# Designing a minibinder against a DUF3617 family protein

The target is a DUF3617 family protein from Sphingomonadales.

Target sequence: MAAAVAGTLLLAPAAAQSPSMAMLGTLQTGQWDIRYREGSAATRLCVRTGREFIQLKHGGAGACSRFVVEDAPGMVTVQYTCRGNGYGRTSIRRETPALVQIESQGIADGQPFALTAEARRTGACR

Starting binder sequence: MSEKEILKWLKKYDKFNIKIFKRVLKKYKKRAKKFDSPELDEAIKKLEKALSKDDKVPKSPSKATAYMEELQDLMEEILELLEELEEKKKQ

A model of the two together, with the target as the first chain:
């Protein structure tokens, strides 16, 4: 009458770690339109990993070093440095997998910058 | 912006950045305790020395920018060493 159950095998994943900036991987891939609060012309961006949002001011020219300041399910903050052309700190907050709010500030070309932007997925990349 | 206005902005922004670098370094030092690595220990000492410089008030926008770039490079060196050591331990 006694059922002996080998109650084993609740394995915590012993070595698993969340990937750095995991929230960015939850964003939909495709073309995103970026609208800037200060009224600059909107831009478009083909998003594959979500990391494309980090350097909006400095663009993708040349590799910049980065380290993560905050890494949460709804928000990532990254400090980046583009040698010889300044640095920035970018916060990306996810509202939906297709909608993020971006704040970025730092220095580029010897001048302070600050931007606030809303990015929304609009379709496939061209 | 005038140079004076740029320096005011940098002083405020970089003061906040220094707090962030110290917070992140504290996290890295906690991760480093698992390893006995002279290279990692030296990289940590370099960043601590750079963070403790008495001459933290920038005299020009270019010097303030270069100082922040130096801190970032030192932080990344620590992170790279940590990631290498942690990856080796998994193997």
């Amino acid at each position: 009458m006694a059922a002996a159950v080998a109650g084993t095998l609740l394995l915590a994943p012993a070595a698993a770690q969340s990937p750095s900036m995991a929230m960015l991987g939850t964003l939909q891939t495709g073309q995103w339109d970026i609208r800037y609060r200060e009224g600059s012309a909107a831009t478009r961006l083909c998003v594959r990993t979500g990391r494309e949002f980090i350097q909006l001011k400095h663009g993708g020219a040349g590799a910049c070093s980065r380290f993560v300041v905050e890494d949460a399910p709804g928000m990532v903050t990254v400090q980046y440095t583009c040698r010889g052309n300044g640095y920035g700190r970018t916060s990306i907050r996810r509202e939906t997998p297709a909608l993020v709010q971006i704040e970025s500030q730092g220095i580029a070309d010897g001048q302070p910058f600050a931007l606030t932007a809303e990015a929304r997925r609009t379709g496939a990349c061209r | 912006m005038s140079e004076k206005e740029i320096l005011k902005w940098l002083k405020k922004y970089d003061k906040f950045n220094i707090k962030i670098f110290k917070r992140v370094l504290k996290k890295y030092k906690k991760r480093a305790k698992k390893f006995d690595s002279p290279e990692l220990d030296e990289a940590i000492k370099k960043l601590e020395k750079a963070l403790s410089k008495d001459d933290k008030v920038p005299k020009s926008p270019s010097k303030a920018t270069a100082y922040m770039e130096e801190l970032q490079d030192l932080m990344e060196e620590i992170l790279e060493l940590l990631e290498e050591l942690e990856e080796k331990k998994k193997q």

All structures and binding outcomes here are computed predictions, not laboratory measurements.

Round 1. The starting design is our first template, and it receives Tyr13Arg/Glu69Thr/Glu76Met. The binder's Tyr13 lies against target Tyr87, Arg89, Gln105 and Gly106, its Glu69 hydrogen-bonds to the target backbone at Gly84 and Gly86, and its Glu76 bonds to target Ser65. With these mutations, the complex is predicted to form far less readily. No reliable pose emerges, so blame is hard to assign, though disturbing hydrogen bonds on both contacting helices may be too much at once.

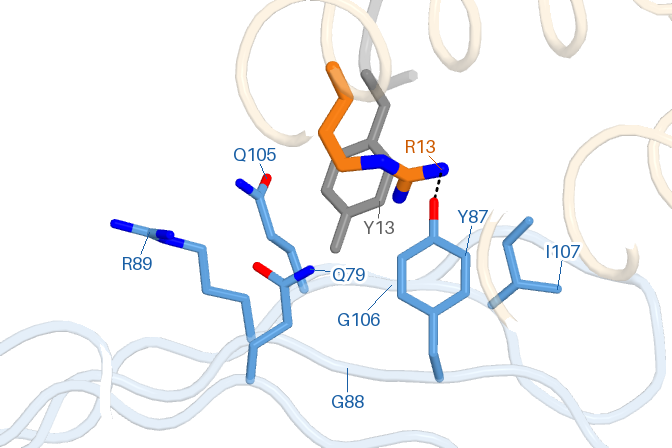
Tyr13Arg near target Tyr87, Arg89 and Gln105, with the old side chain gray, the new one orange and target residues blue. Throughout, dashed lines are the polar contacts of just the one model drawn; some don't hold up in repeat predictions, and the text doesn't count them.

Round 2. Next comes Ile6Gln/Arg23Lys/Gln72Ile. In the template, Ile6 rests on target Pro112, Arg23 grazes target Val69, and Gln72 hydrogen-bonds to target Ser65, Gln79 and Thr81. The predicted affinity trails the template's by a wide margin. The model cannot place this binder with confidence. Making a hydrophobic contact polar while removing a hydrogen-bonding amide could hurt at either site.

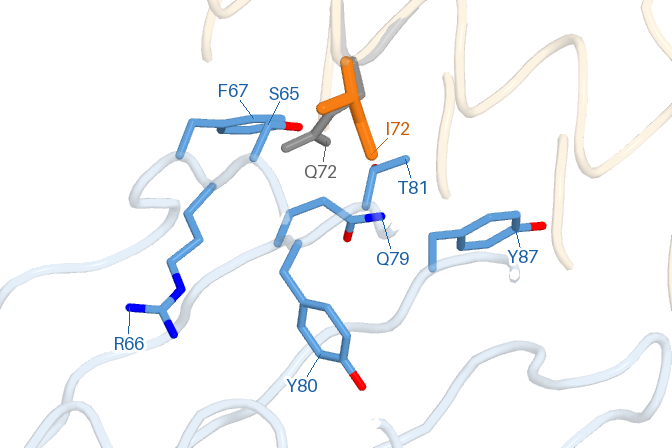
Gln72Ile laid onto the earlier design's pose, near target Ser65, Phe67, Gln79 and Thr81.

Round 3. Met1Ile/Asn17Ala/Arg23Thr changes the methionine lying on target Pro112, the asparagine bonded to target Arg89 and the arginine beside target Val69. Computed against the template, the outcome is strongly negative for binding. None of the new residues holds a steady contact, the binder shifts, and its Tyr13 and Phe16 stop packing against target Arg89. A weakened hold on that arginine is one plausible cause.

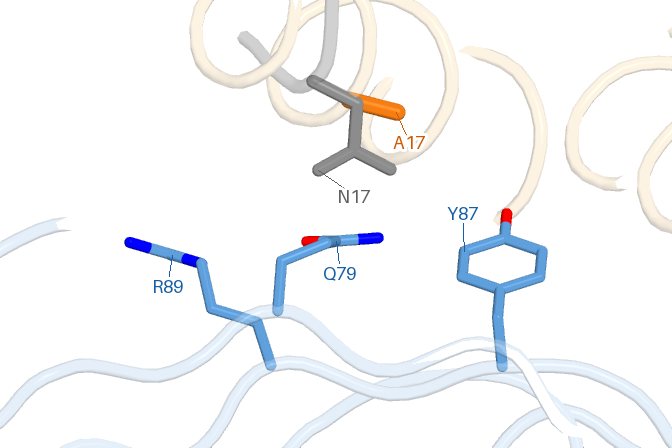
Asn17Ala with target Gln79, Tyr87 and Arg89.

Round 4. Asn17Tyr alone swaps the small amide bonded to target Arg89 for an aromatic ring. Our model suggests that this greatly hinders recognition of the target. The new tyrosine reaches target Gln79, Tyr87 and Arg89 and bonds to the backbone of Gln105, but binder Tyr13, one helical turn away, loses its hold on target Tyr87 and Arg89. The two binder rings probably compete for the same space.

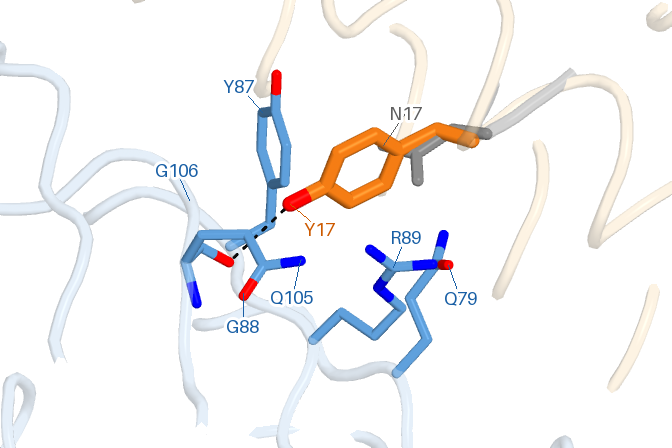
Asn17Tyr with target Gln79, Tyr87, Arg89 and Gln105.

Round 5. Met68Ile alters a residue in the binder's third helix that leans on target Tyr87. Predicted binding goes down. Isoleucine still meets that ring, but binder Glu69 loses its bond to target Gly86, and binder Glu76 no longer packs against target Ser65. A stiff, beta-branched side chain may seat the helix less comfortably than flexible methionine does.

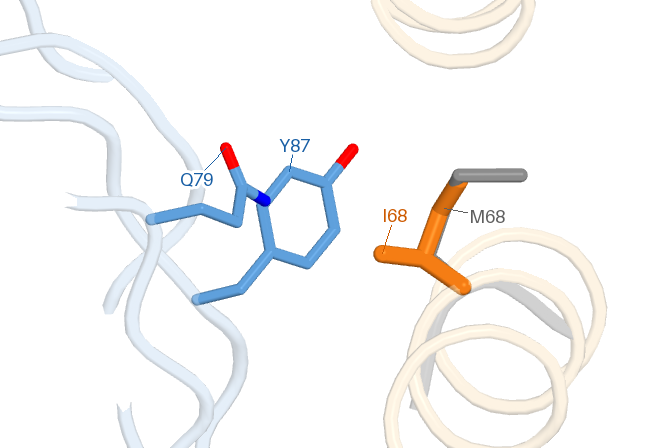
Met68Ile with target Gln79 and Tyr87.

Round 6. Met1Trp/Phe16Asp/Glu87Ala replaces the binder's Met1, which touches target Pro112, its Phe16, which lies against target Arg89, and its Glu87, which has no steady partner. With these changes, the complex is expected to form more readily, and this design becomes the template. Trp1 spans target Gln111 and Pro112, Asp16 just brushes target Arg89, and Ala87 stays out of contact. Aromatic rings pack well on proline, and a negative charge near arginine could also help, but the three contributions cannot be separated here.

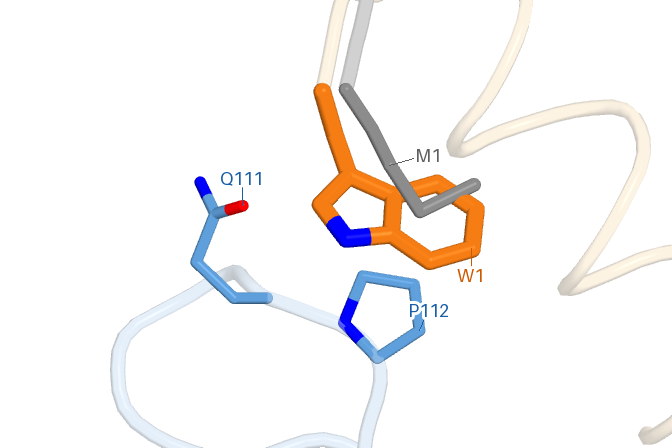
Met1Trp with target Gln111 and Pro112.

Round 7. The new template receives Phe21Gln/Ala64Gly/Glu69Phe. Its Phe21 contacts target Phe67 and Gln79, its Ala64 skims target Tyr87, and its Glu69 lies along target Thr81 and Arg83 while bonding to the nearby backbone. The modelled affinity falls short of the template's. Gln21 keeps only target Phe67, and Phe69 meets target Thr81 and Gly86 without hydrogen bonds. Binder Tyr13 and Asp14 lose bonds too, suggesting that the disturbance spreads along the first helix.

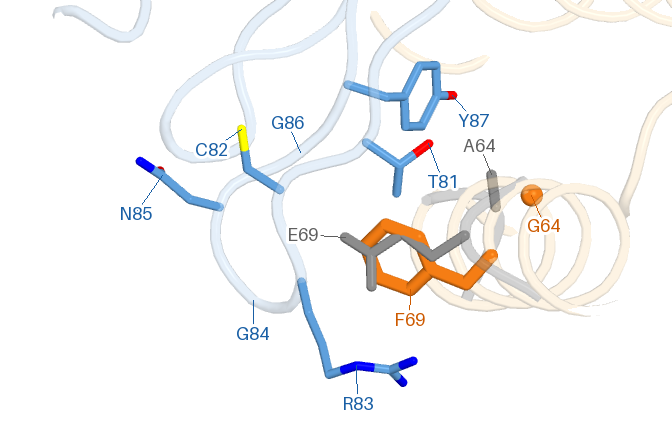
Ala64Gly/Glu69Phe with target Thr81, Arg83, Gly86 and Tyr87.

Round 8. Phe21Gly removes the first-helix ring that sits against target Phe67 and Gln79. Relative to the template, the computed result is negative for binding. Glycine makes no lasting contact, and binder Leu10 slips off target Ile107. The likely cost is lost aromatic packing, perhaps compounded by glycine's tendency to loosen a helix.

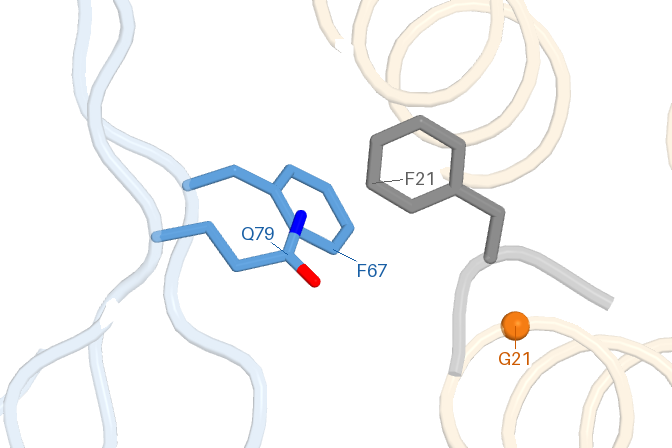
Phe21Gly with target Phe67 and Gln79.

Round 9. Ala64Asp/Glu69Phe/Asp73Pro acts on the third helix, where Ala64 is close to target Tyr87, Glu69 bonds to target Gly84 and Gly86, and Asp73 forms a salt bridge with target Arg83. The model indicates poorer recognition of the target. The binder moves, leaving Asp64 in glancing contact, Phe69 on target Thr81 and Tyr87, and Pro73 without a partner. Proline removes the salt bridge and may distort the helix, although it is not tested alone.

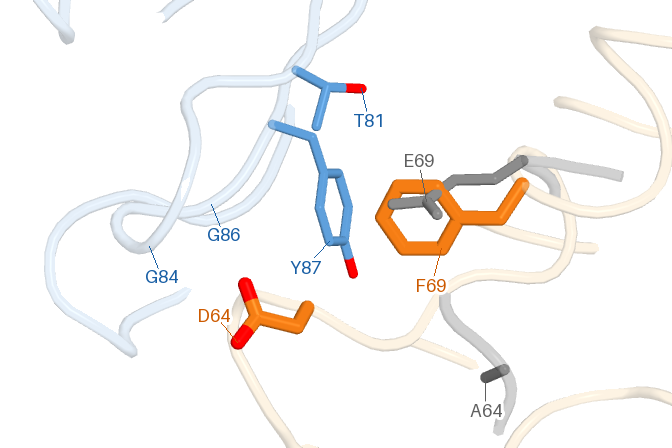
Ala64Asp/Glu69Phe with target Thr81, Gly84, Gly86 and Tyr87, the old binder laid onto the new pose.

Round 10. Trp1Met/Ile20Gln/Val24Trp changes three packing residues: Trp1 on target Gln111 and Pro112, Ile20 on target Val69 and Arg89, and Val24 on target Phe67. Predicted binding drops sharply. There is no trustworthy pose to inspect, but the target's hydrophobic patch at Phe67 and Val69 may be a poor match for a polar glutamine and leave little room for tryptophan.

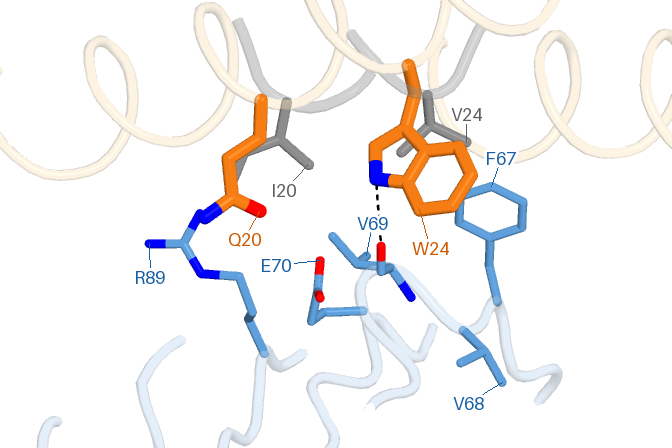
Ile20Gln/Val24Trp with target Phe67, Val69 and Arg89.

Round 11. Ile6Val/Leu10Val/Glu69Asp trims one carbon from each of three side chains, which touch the target at Pro112, at Ile107 and around Arg83, respectively. Once they are shortened, the complex is predicted to form much less readily. All three keep their packing partners, though Asp69 lacks the bond to target Gly86 and binder Thr65 leaves target Tyr87. Several looser fits may add up, but the contacts do not explain so large a loss.

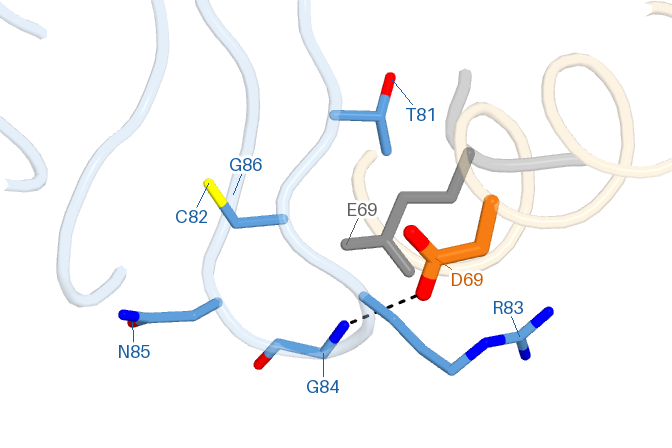
Glu69Asp with target Thr81, Arg83, Gly84 and Gly86.

Round 12. Met68Ile/Gln72Leu/Glu76Gln involves the methionine on target Tyr87, the glutamine bonded to target Ser65 and Thr81, and the glutamate that also bonds to that serine. The computed affinity is below the template's. Ile68 stays on target Tyr87, Leu72 meets target Phe67, Gln79, Thr81 and Tyr87, and Gln76 rests on target Ser65 and Phe67. Trading hydrogen bonds for packing may cost something, but Met68Ile was unfavorable alone and could account for the decline.

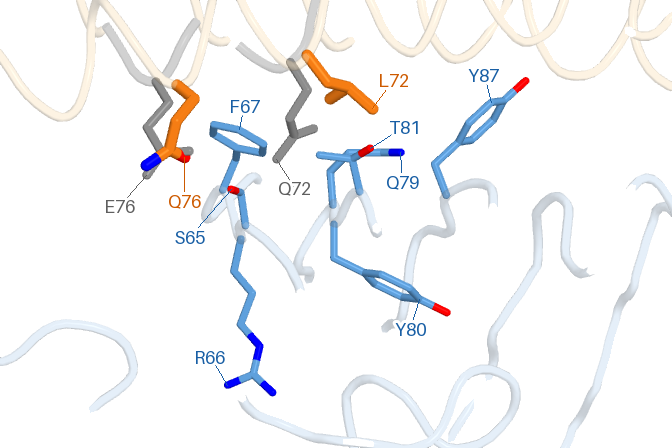
Gln72Leu/Glu76Gln with target Ser65, Phe67, Gln79 and Thr81.

Round 13. Glu69Gly deletes the side chain that lies on target Thr81 and Arg83 and bonds to the target backbone at Gly84 and Gly86. The computed comparison is about flat for binding, so the template stays. Glycine hardly reaches target Thr81, while binder Pro61 picks up target Ile107 and Gly110, and binder Ala64 settles on target Tyr87. Either these gains compensate, or the glutamate contributes less than its contacts imply.

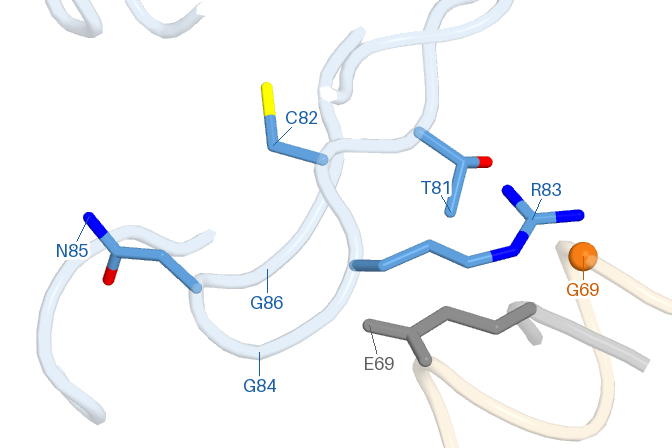
Glu69Gly with target Thr81, Arg83, Gly84 and Gly86.

Round 14. Glu69Arg reverses the charge of the same residue, which sits against target Thr81 and Arg83. Our model suggests that this impairs recognition. The new arginine keeps target Thr81 and bonds to target Ser65, giving up the contacts around target Arg83. Since glycine is tolerated, the penalty probably comes from added bulk or repulsion between the two arginines more than from the missing glutamate.

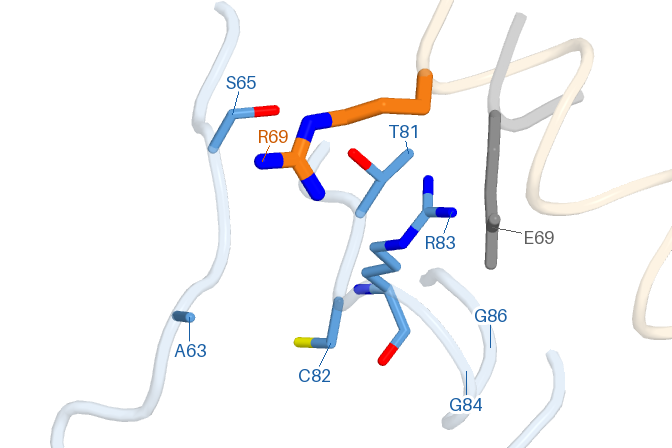
Glu69Arg with target Ser65, Thr81 and Arg83.

Round 15. Ile6Met/Trp9Phe/Glu69His replaces the isoleucine on target Pro112, the tryptophan on target Gly106 and Pro112, and the glutamate beside target Arg83. Modelled binding decreases. Met6 and Phe9 retain those partners, while His69 touches only target Arg83 and binder Trp1 lets go of target Gln111. A smaller ring at position 9 or an awkward fit for histidine could be responsible.

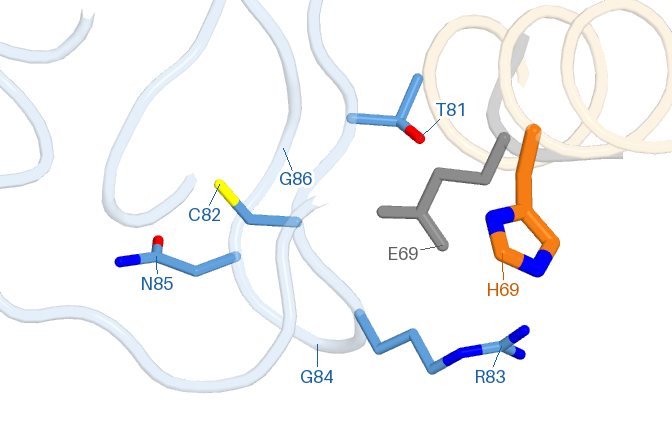
Glu69His with target Thr81, Arg83, Gly84 and Gly86.

Round 16. Trp1Tyr exchanges the binder's N-terminal ring, which covers target Gln111 and Pro112, for a smaller one. With tyrosine there, the complex is expected to form less readily. Tyr1 reaches only target Pro112, and binder Trp9 and Tyr13 lose contacts as well. The broad indole appears to anchor this end better, which supports a role for tryptophan in the gain of round 6.

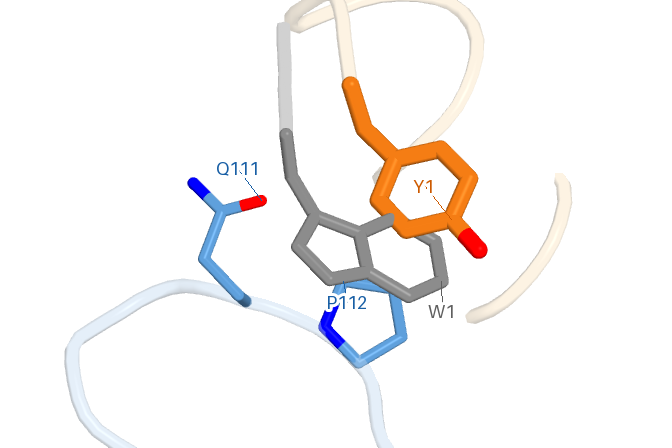
Trp1Tyr with target Gln111 and Pro112.

Round 17. Tyr13Phe/Asn17Thr/Gln72Leu alters three hydrogen-bonding residues: Tyr13 bonds to the target backbone at Arg89 and Gln105, Asn17 to target Arg89, and Gln72 to target Ser65 and Thr81. The predicted affinity roughly equals that of the template, which is retained. Phe13 covers much the same surface as tyrosine, Thr17 preserves the bond to target Arg89, and Leu72 lies on target Phe67, Gln79 and Tyr80. In this combination, packing seems able to stand in for the lost bonds.

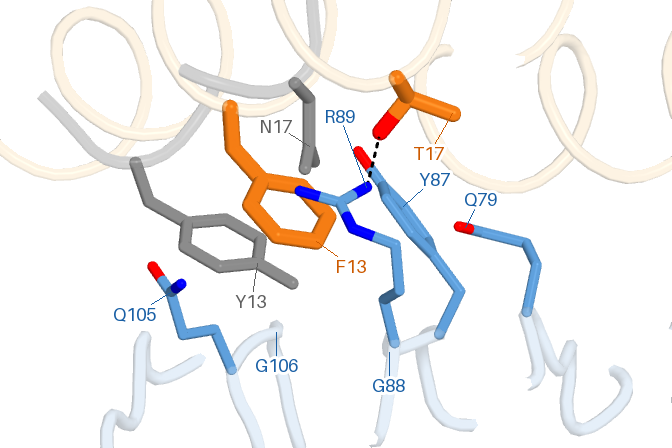
Tyr13Phe/Asn17Thr with target Tyr87, Gly88, Arg89 and Gln105.

Round 18. Tyr13Ser puts a small polar residue in place of the ring that contacts target Tyr87, Arg89, Gln105 and Gly106. Computed against the template, the outcome is positive for binding, and the mutation is carried forward. Serine itself only grazes target Tyr87, and a few contacts disappear elsewhere. However, binder Asn17 takes over from Asp14 in bonding to target Tyr87, and binder Pro61 meets target Ile107 and Gly110. Removing the ring may let the helices settle better, though similar gains did not rescue Phe21Gly.

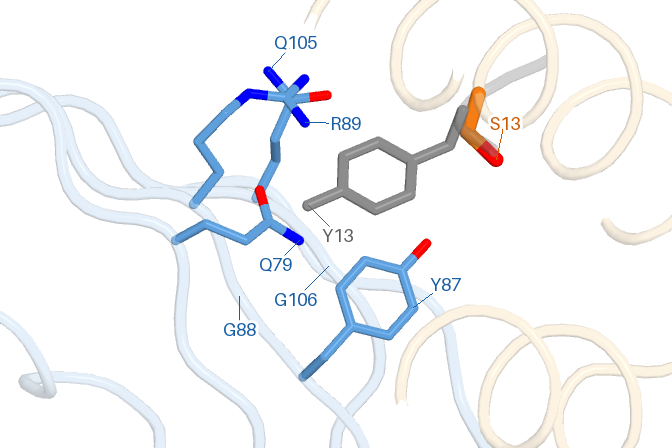
Tyr13Ser with target Tyr87, Arg89, Gln105 and Gly106.

Round 19. Ser13Phe places a ring without a hydroxyl where serine lightly touches target Tyr87. The model suggests that this weakens recognition, so serine stays. Phe13 lies on target Tyr87, Arg89, Gln105 and Gly106, but the binder loses the bond from Asn17 to target Tyr87, along with packing of Trp9 on target Ile107 and Val24 on target Val69. Both rings fare worse than serine, which points to bulk as the likely problem.

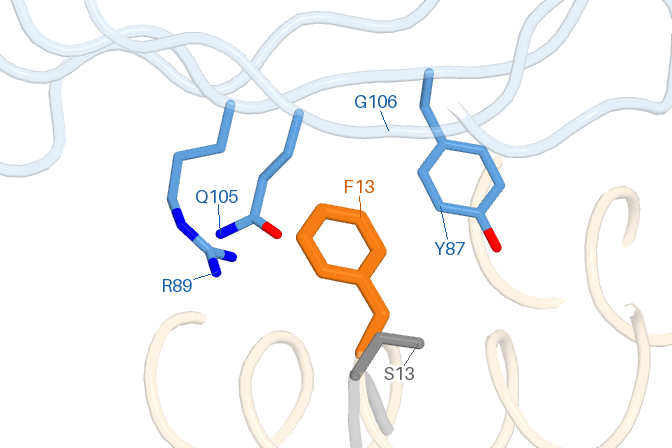
Ser13Phe with target Tyr87, Arg89, Gln105 and Gly106.

The best design is the one from round 18. It carries Met1Trp/Tyr13Ser/Phe16Asp/Glu87Ala, has a confidently modelled interface and is predicted to bind far better than the starting design.

Final binder sequence: WSEKEILKWLKKSDKDNIKIFKRVLKKYKKRAKKFDSPELDEAIKKLEKALSKDDKVPKSPSKATAYMEELQDLMEEILELLEELEAKKKQ

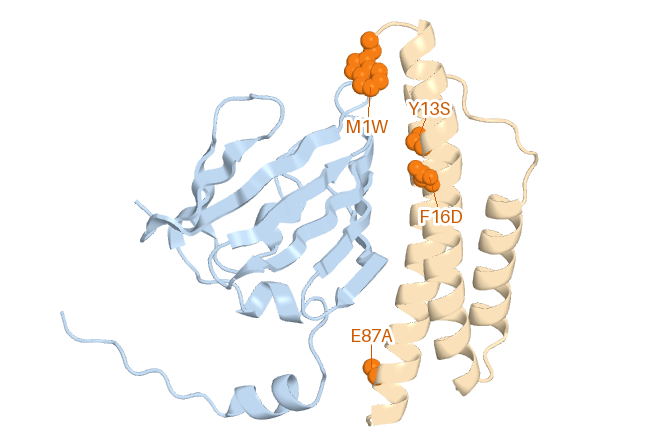
The whole final complex, with the target pale blue, the binder pale orange and side chains that differ from the start as orange spheres.

The predictions favor a binder that covers two hydrophobic areas of this target. Around target Ile107 and Pro112, that job falls to Trp1, Ile6 and Trp9, with tryptophan preferred over tyrosine at position 1. On the target strand bearing Phe67 and Val69, it falls to Ile20, Phe21, Val24 and Met75, of which only Phe21 is tested alone.

Between these areas, near target Tyr87 and Arg89, the model prefers small polar side chains on the first helix: serine at 13 and a compact hydrogen-bonding residue such as asparagine at 17. On the third helix, it favors flexible Met68 over isoleucine against target Tyr87. The best design also keeps Gln72 bonded to the target backbone and Asp73 paired with target Arg83, while binder position 69 accepts glutamate or glycine.

The predictions argue against aromatic rings at binder positions 13 and 17, arginine at 69 and removal of the ring at 21. Combined mutations also warn against proline within the third helix and against shortening several contact residues at once. As position 13 shows, a side chain that touches more of the target does not necessarily improve predicted binding.